# Mutations in a minibinder against a transcription elongation factor

The target is a transcription elongation factor, possibly a single domain of it.

Target sequence: MVVDALGRVAEIGQQVAFGEANKGAHPLRIGTIVKVSDKTVTVEYERAPARWERRDLGMIKDTARRSSGAFVQVQS

Starting minibinder: SEEEEADEAAAAEDRRLSPRALARRMRRLRARVDRFLARNGYSSDNIPKDRKDDYERLNLLLSLFRMSLRRGEMKSARIYARASRRAFRRLQ

Here is the predicted structure of the unmutated complex.
Amino acid sequence: MVVDALGRVAEIGQQVAFGEANKGAHPLRIGTIVKVSDKTVTVEYERAPARWERRDLGMIKDTARRSSGAFVQVQS
Amino acid sequence: SEEEEADEAAAAEDRRLSPRALARRMRRLRARVDRFLARNGYSSDNIPKDRKDDYERLNLLLSLFRMSLRRGEMKSARIYARASRRAFRRLQ
């Protein structure tokens, strides 16, 4: 069972806040849980293109995996 | 327990604090966190695997506190302040 940082059960469709992995000082990202596995959630979010990516595409859809406690539901 | 009583007392005080006073209280907590990290040599790139989840949880909750405070969402800010104190206790 995967829970958020406040102990609330993770479910597909929840909007969540999370931080960028490996760099704890990075800004928060907001995304939607699209998959719940035994130990992690997969969150789909949008980001600006990286310097090496085509900038004319606008926002990029990406995914991130986060374990229990590494995200917070931000809407009920 | 004494820890639960202190936590409940701190949470009750949070409800009575102005946004500015709550921010000041949380800046003091952040200073304690920074001293703990320095004493142990911990950083985002250098923390034991068995402490990494608690470290990331604490950083996330502190970030959410700041965002809630900037937006004037005081009920949320108080929830995140309490959760941040609990997360720091677990990290220690």

Every structure and outcome below is a computed prediction, not a laboratory measurement.

## L60M + Y80T

Leu60, on the binder's third helix, packs against target Phe18, Ala70, Phe71 and Val72, and Tyr80, on the fourth, also meets Val72. Changing them to methionine and threonine is expected to reduce affinity sharply. No reliable binding pose emerges, perhaps because a more flexible chain and a small polar one cover this nonpolar patch poorly. The starting design remains the current lead.

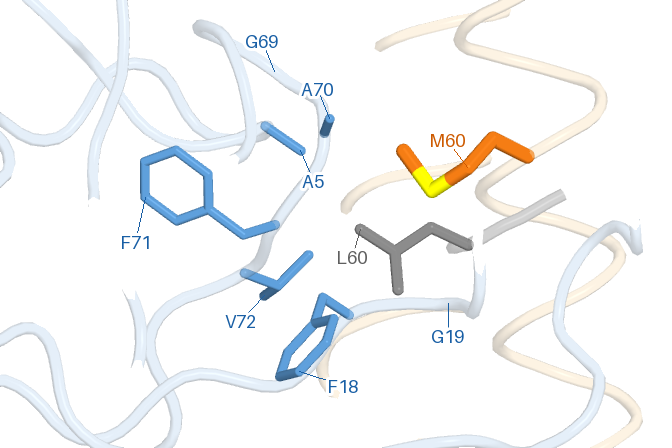
L60M near target Phe18, Phe71 and Val72, with the old side chain gray, the new one orange and target residues blue. Only one of the repeated predictions is pictured each time, with dashes for its possible hydrogen bonds; the description keeps to bonds found in a majority of the models.

## L60V + Y80V

The same two binder residues, which share target Val72, both become valine. A large loss of affinity is predicted, and the binder finds no dependable placement. Valine is hydrophobic but short, so it may fail to reach the target.

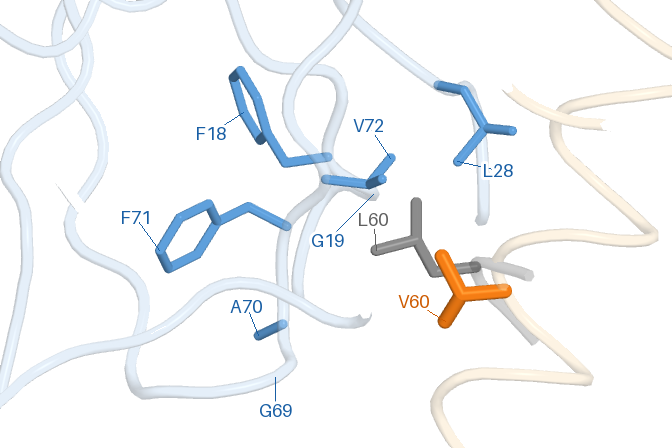
L60V beside target Phe18, Leu28, Phe71 and Val72.

## R57E + I79Y

Binder Arg57 on helix 3 rests against target Ala5, and Ile79 on helix 4 against target Leu6. This variant is expected to reduce affinity greatly. Its pose is uncertain, and either the charge reversal or the added ring could be responsible.

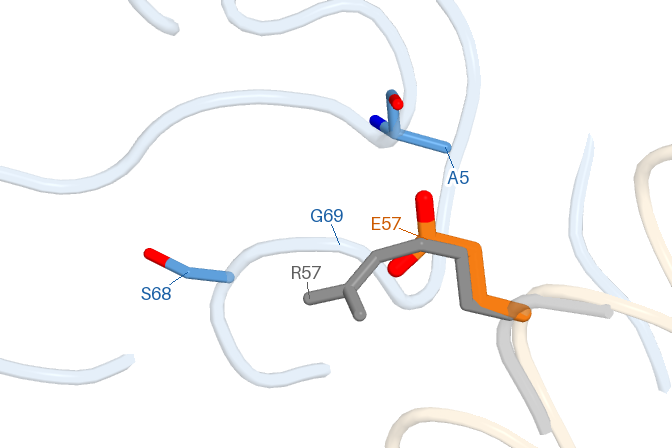
R57E, overlaid on the earlier pose, near target Ala5 and Gly69.

## L60D + Y80D

Aspartate replaces both Leu60 and Tyr80, the binder residues over the target's Phe18 and Val72 patch. Predicted affinity falls steeply, with no credible complex. Burying carboxylates against nonpolar side chains would cost them their water and offer little in return.

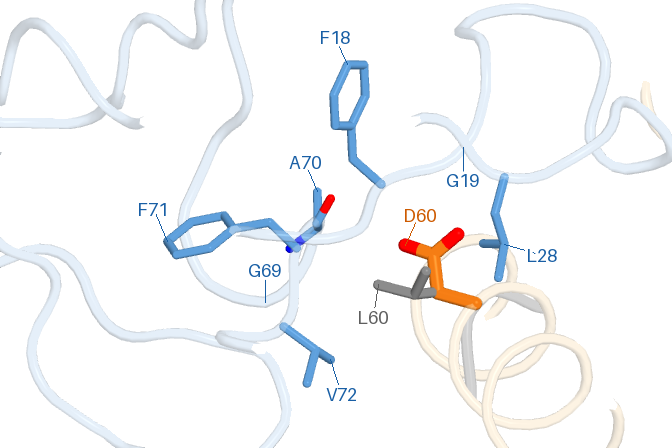
L60D, overlaid on the earlier pose, near target Phe18, Phe71 and Val72.

## S44Q + L61N

Binder Ser44, in a loop, grazes target Asn22, Lys23 and Gly24, while Leu61 on helix 3 packs against target Ala5. The pair is expected to reduce affinity.

The binder shifts, leaving Gln44 and Asn61 with only glancing contacts. Its Arg30, Asp53 and Glu56 engage target His26, Ser67 and Arg66, respectively, but Arg57 leaves target Ala5, and both Leu60 and Tyr80 leave target Val72. The new contacts apparently cannot make up for that lost packing.

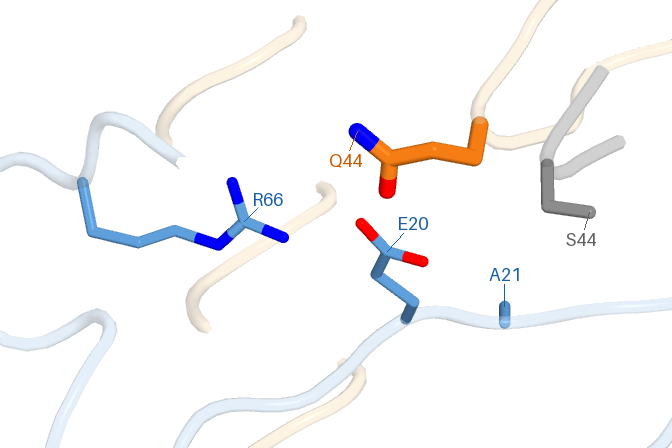
S44Q near target Glu20, Ala21 and Arg66, with the old binder overlaid on the new pose.

## D45S + L60R

Asp45, in the binder's loop, only brushes target Lys23, whereas Leu60 sits against the target's two phenylalanines. Affinity is expected to drop sharply with these mutations. No trustworthy pose results, and a long, charged arginine on that hydrophobic surface is the likelier cause.

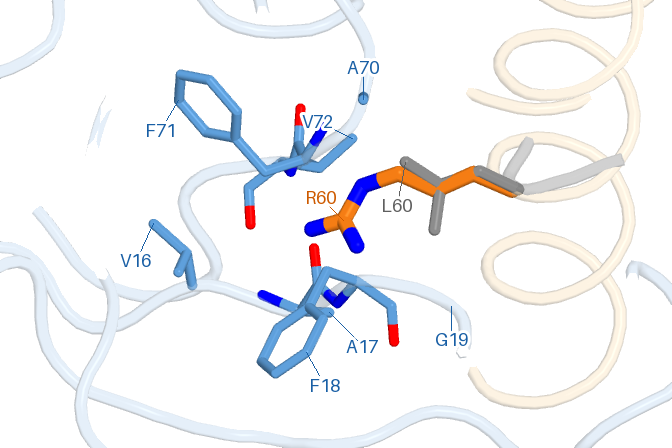
L60R, overlaid on the earlier pose, near target Ala17, Phe18 and Phe71.

## D45A + L61R

Here alanine replaces binder Asp45, near target Lys23, and arginine replaces binder Leu61, on target Ala5. The prediction is a large reduction in affinity, with no settled binding mode. Arginine may suit this nonpolar contact poorly, though the lost acid could also matter.

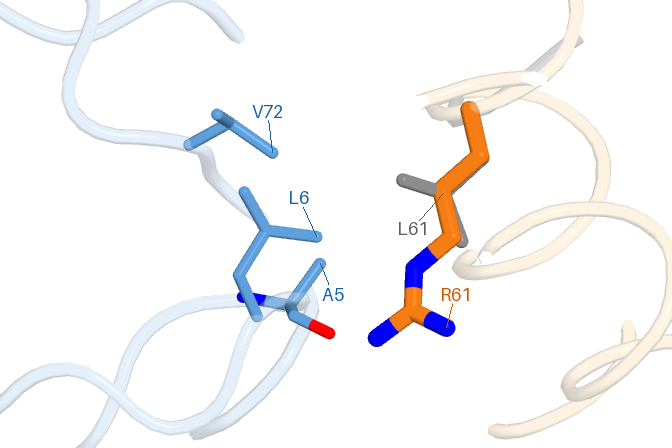
L61R, overlaid on the earlier pose, near target Ala5, Leu6 and Val72.

## S44N + Y80I

Binder Ser44 lies at the edge of the target's Asn22 to Gly24 loop, and Tyr80 covers target Val72. Together the mutations are expected to reduce affinity greatly, and the complex cannot be modelled with confidence. Isoleucine keeps position 80 hydrophobic, but plausibly lacks the reach and flat face of tyrosine.

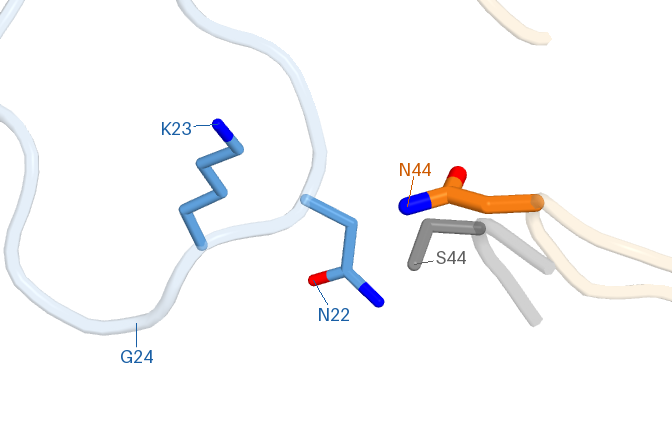
S44N beside target Asn22, Lys23 and Gly24.

## N59D + S63T

On binder helix 3, Asn59 skims target Gly24 and Ser63 packs against target Leu28. This variant is expected to enhance affinity, and it becomes the current lead.

Asp59 hydrogen-bonds to the backbone of target Ala25, and Thr63 packs against that same alanine. A carboxylate is a good acceptor for a backbone NH, and threonine adds a methyl group, so either or both may help secure the target loop.

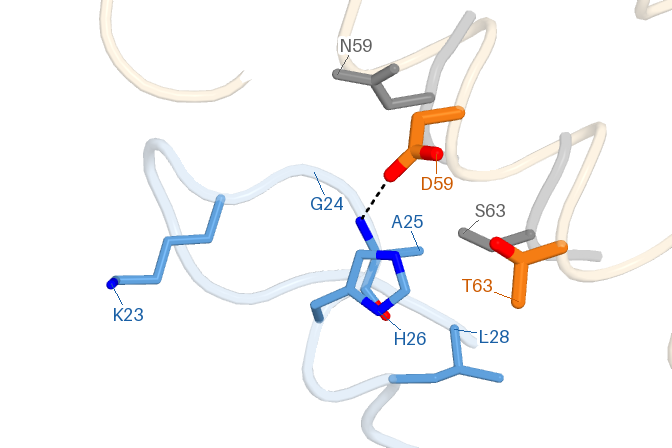
N59D and S63T with target Gly24, Ala25, His26 and Leu28.

## S44Q + L60Y

In the current lead, binder Ser44 has no lasting target contact, and Leu60 touches target Phe18, Phe71 and Val72. A steep decline in affinity is predicted for this pair. No convincing pose forms, possibly because tyrosine's rigid ring and hydroxyl do not fit where leucine does.

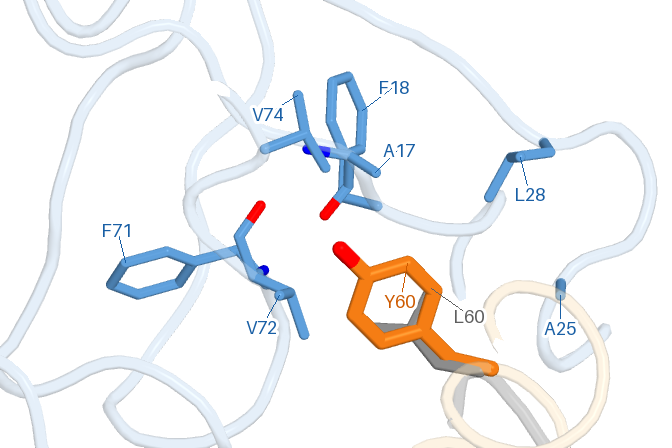
L60Y, overlaid on the earlier pose, near target Phe18, Phe71 and Val72.

## E56H + A83G

Binder Glu56 on helix 3 makes no consistent contact, and Ala83 on helix 4 lightly touches target Leu6. The two mutations are expected to enhance affinity, and both pass into the current lead.

His56 lies against target Asn22, Lys23 and Gly24 and hydrogen-bonds to the Asn22 backbone. Gly83 stays marginal, but binder Leu61 and Tyr80 now pack against target Leu6, and Asp59 gains a hydrogen bond to target His26. Histidine's polar ring probably suits the loop, while losing a methyl at 83 may let helix 4 settle closer.

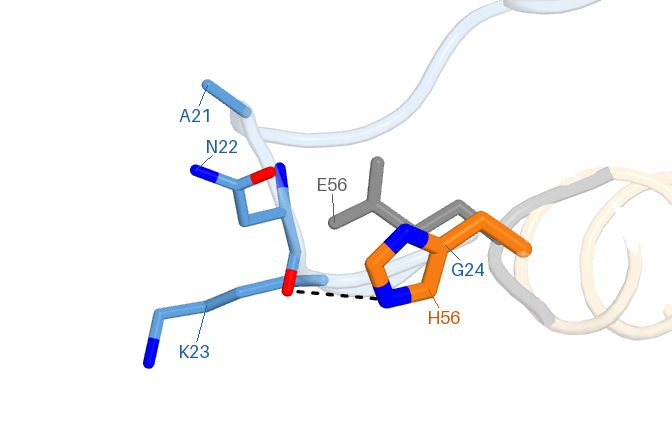
E56H beside target Asn22, Lys23 and Gly24.

## R57H + D59A

Binder Arg57 contacts target Ala5, while Asp59 touches target Gly24 and hydrogen-bonds to the Ala25 backbone and His26. Replacing them is expected to reduce affinity severely, and no reliable pose remains. Alanine cannot make either side-chain hydrogen bond, which is a plausible cause, although the change at 57 may contribute.

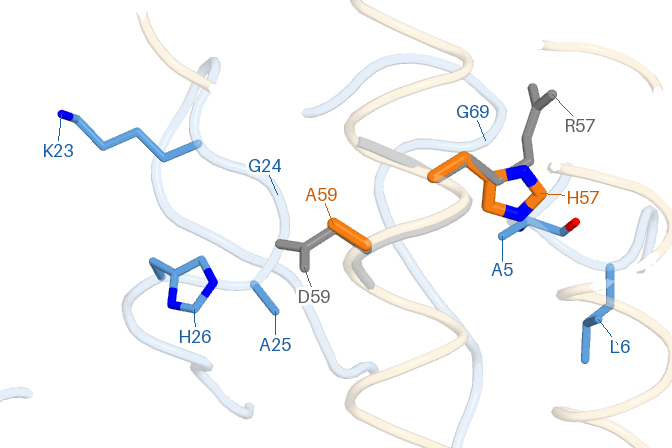
R57H and D59A, overlaid on the earlier pose, near target Ala5, Ala25 and His26.

## H56L + L60V

Binder His56 holds the target's Asn22 to Gly24 loop, and Leu60 contacts target Phe18, Ala25, Phe71 and Val72. Modelled affinity drops greatly, and the binder's placement becomes uncertain. Losing a polar ring while shortening the central hydrophobic side chain probably weakens two neighboring anchors at once.

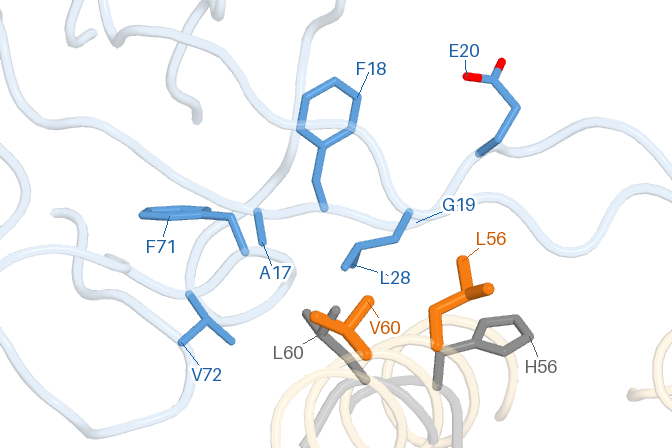
L60V and H56L, with target Phe18, Glu20, Phe71 and Val72.

## L60F + L61F

Phenylalanine replaces binder Leu60, on the target's aromatic patch, and Leu61, on target Ala5 and Leu6. The variant is expected to reduce affinity sharply and yields no dependable complex. Two adjacent rings may be too bulky for helix 3 to lie flush.

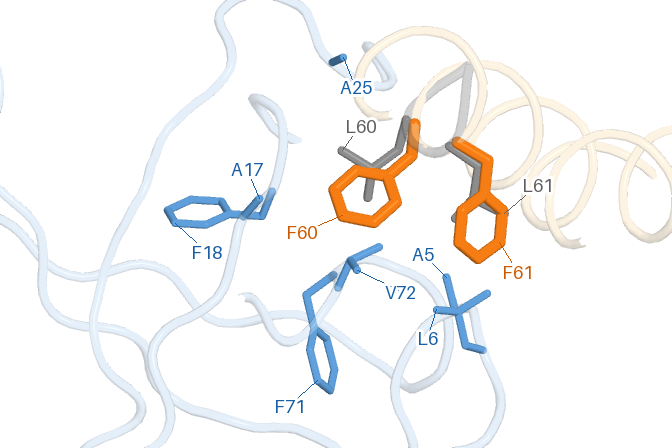
L60F and L61F, overlaid on the earlier pose, near target Leu6, Phe18 and Val72.

## R57A + L60W

Binder Arg57 leans on target Ala5, and Leu60 on target Phe18, Ala25, Phe71 and Val72. With alanine and tryptophan in their places, a large reduction in affinity is expected.

Ala57 hardly reaches target Ala5, and Trp60 spreads over target Phe18, Gly19, Leu28, Ala70 and Phe71 as the binder shifts. Binder Leu61 picks up target Val72, and Ile79 and Tyr80 reach target Gln75, but His56 loses target Asn22 and Lys23. The large ring seems to fit only by pulling the binder away from that loop.

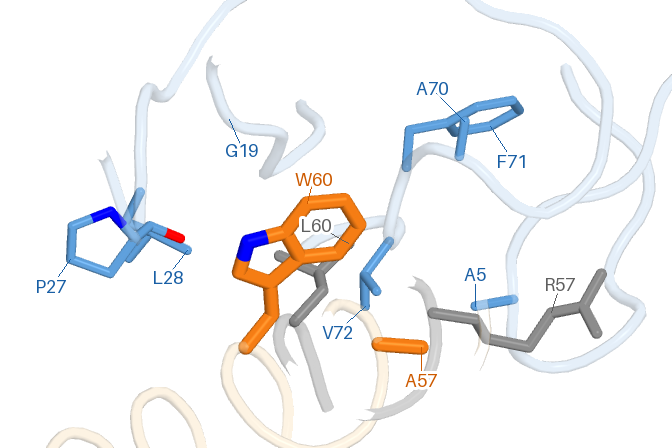
L60W and R57A with target Ala5, Leu28, Phe71 and Val72.

## H56F + Y80D

Binder His56 packs along the target loop and bonds to its Asn22 backbone, while Tyr80 covers target Leu6 and Val72. Predicted affinity is far lower for this variant.

Phe56 keeps the loop packing without the hydrogen bond, and Asp80 makes no stable contact. Binder Leu64 gains target Leu28, evidently too little to compensate. Uncovering Leu6 and Val72 is probably the greater cost, though the two mutations are not separated.

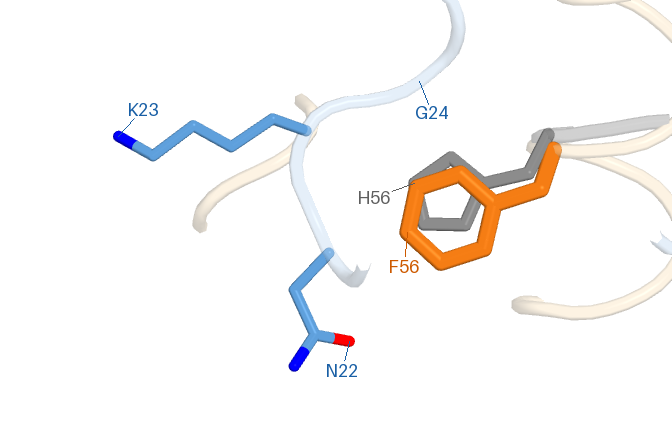
H56F beside target Asn22, Lys23 and Gly24.

## L64V + E73Q

Leu64 on binder helix 3 packs against target Ala17 and Val72, and Glu73, in a binder loop, has no persistent partner. These mutations are expected to enhance affinity, and the variant becomes the current lead.

Val64 contacts target Leu28 and Val72, and binder Gln73 packs against target Gln75. Binder Thr63 gains target Leu28, Met67 moves from there to target Ile30 and Val74, and Asp59 no longer packs on target Gly24. The smaller valine may let its neighbors repack, while neutral glutamine may extend the interface's edge.

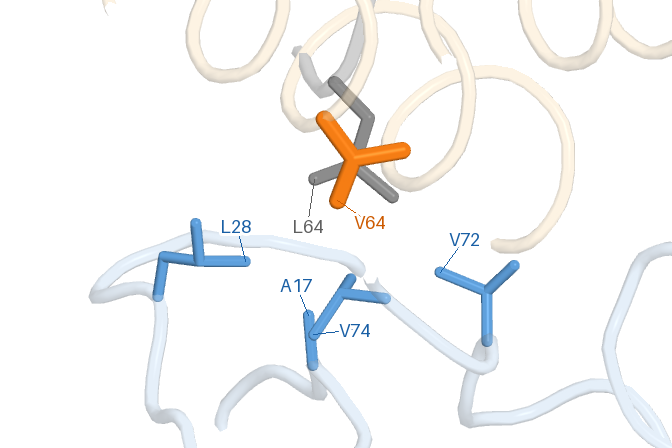
L64V among target Ala17, Leu28, Val72 and Val74.

## What the target wants from a binder

The best design carries N59D + S63T, E56H + A83G and L64V + E73Q. It has a confidently modelled interface and is expected to enhance affinity greatly over the start.

Final sequence: SEEEEADEAAAAEDRRLSPRALARRMRRLRARVDRFLARNGYSSDNIPKDRKDDYHRLDLLLTVFRMSLRRGQMKSARIYARGSRRAFRRLQ

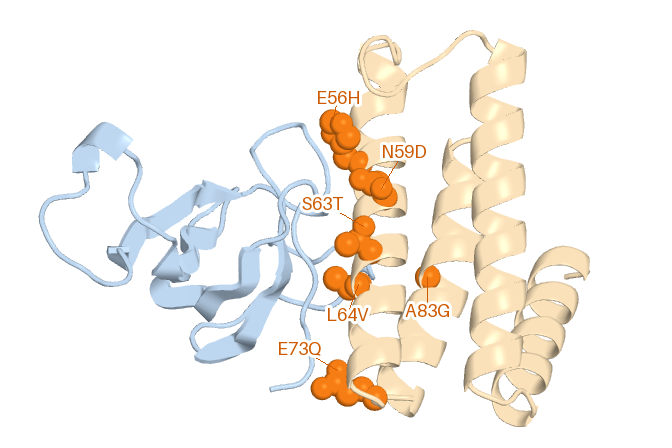
The final complex, with the target pale blue, the binder pale orange and the mutated side chains as orange spheres.

Because mutations come in pairs, each position's role is inferred. The predictions favor a hydrophobic center of moderate size: binder Leu60 on target Ala17, Phe18, Phe71 and Val72, and Leu61 on target Ala5, Leu6 and Val72. Compact Thr63 and Val64 share target Leu28, and flexible Met67 reaches target Ile30 and Val74. Binder position 80 appears to need tyrosine's reach, covering target Leu6 and Val72 and hydrogen-bonding to the target's Gln73 backbone.

Around this center, polar side chains are favored. Binder Asp59 hydrogen-bonds to the target's Ala25 backbone and His26. Binder His56 packs along target Asn22 to Gly24, though its earlier hydrogen bond is absent from the final model. Binder Arg57 rests on target Ala5, while Gln73 packs against target Gln75 and Ser76 hydrogen-bonds to it.

The predictions argue against replacing Leu60, since smaller, larger, more flexible and charged substitutes all appear in variants with much lower expected affinity. They also disfavor polar or bulky residues at 61, smaller ones at 80, purely nonpolar ones at 56, and giving up Arg57 or Asp59.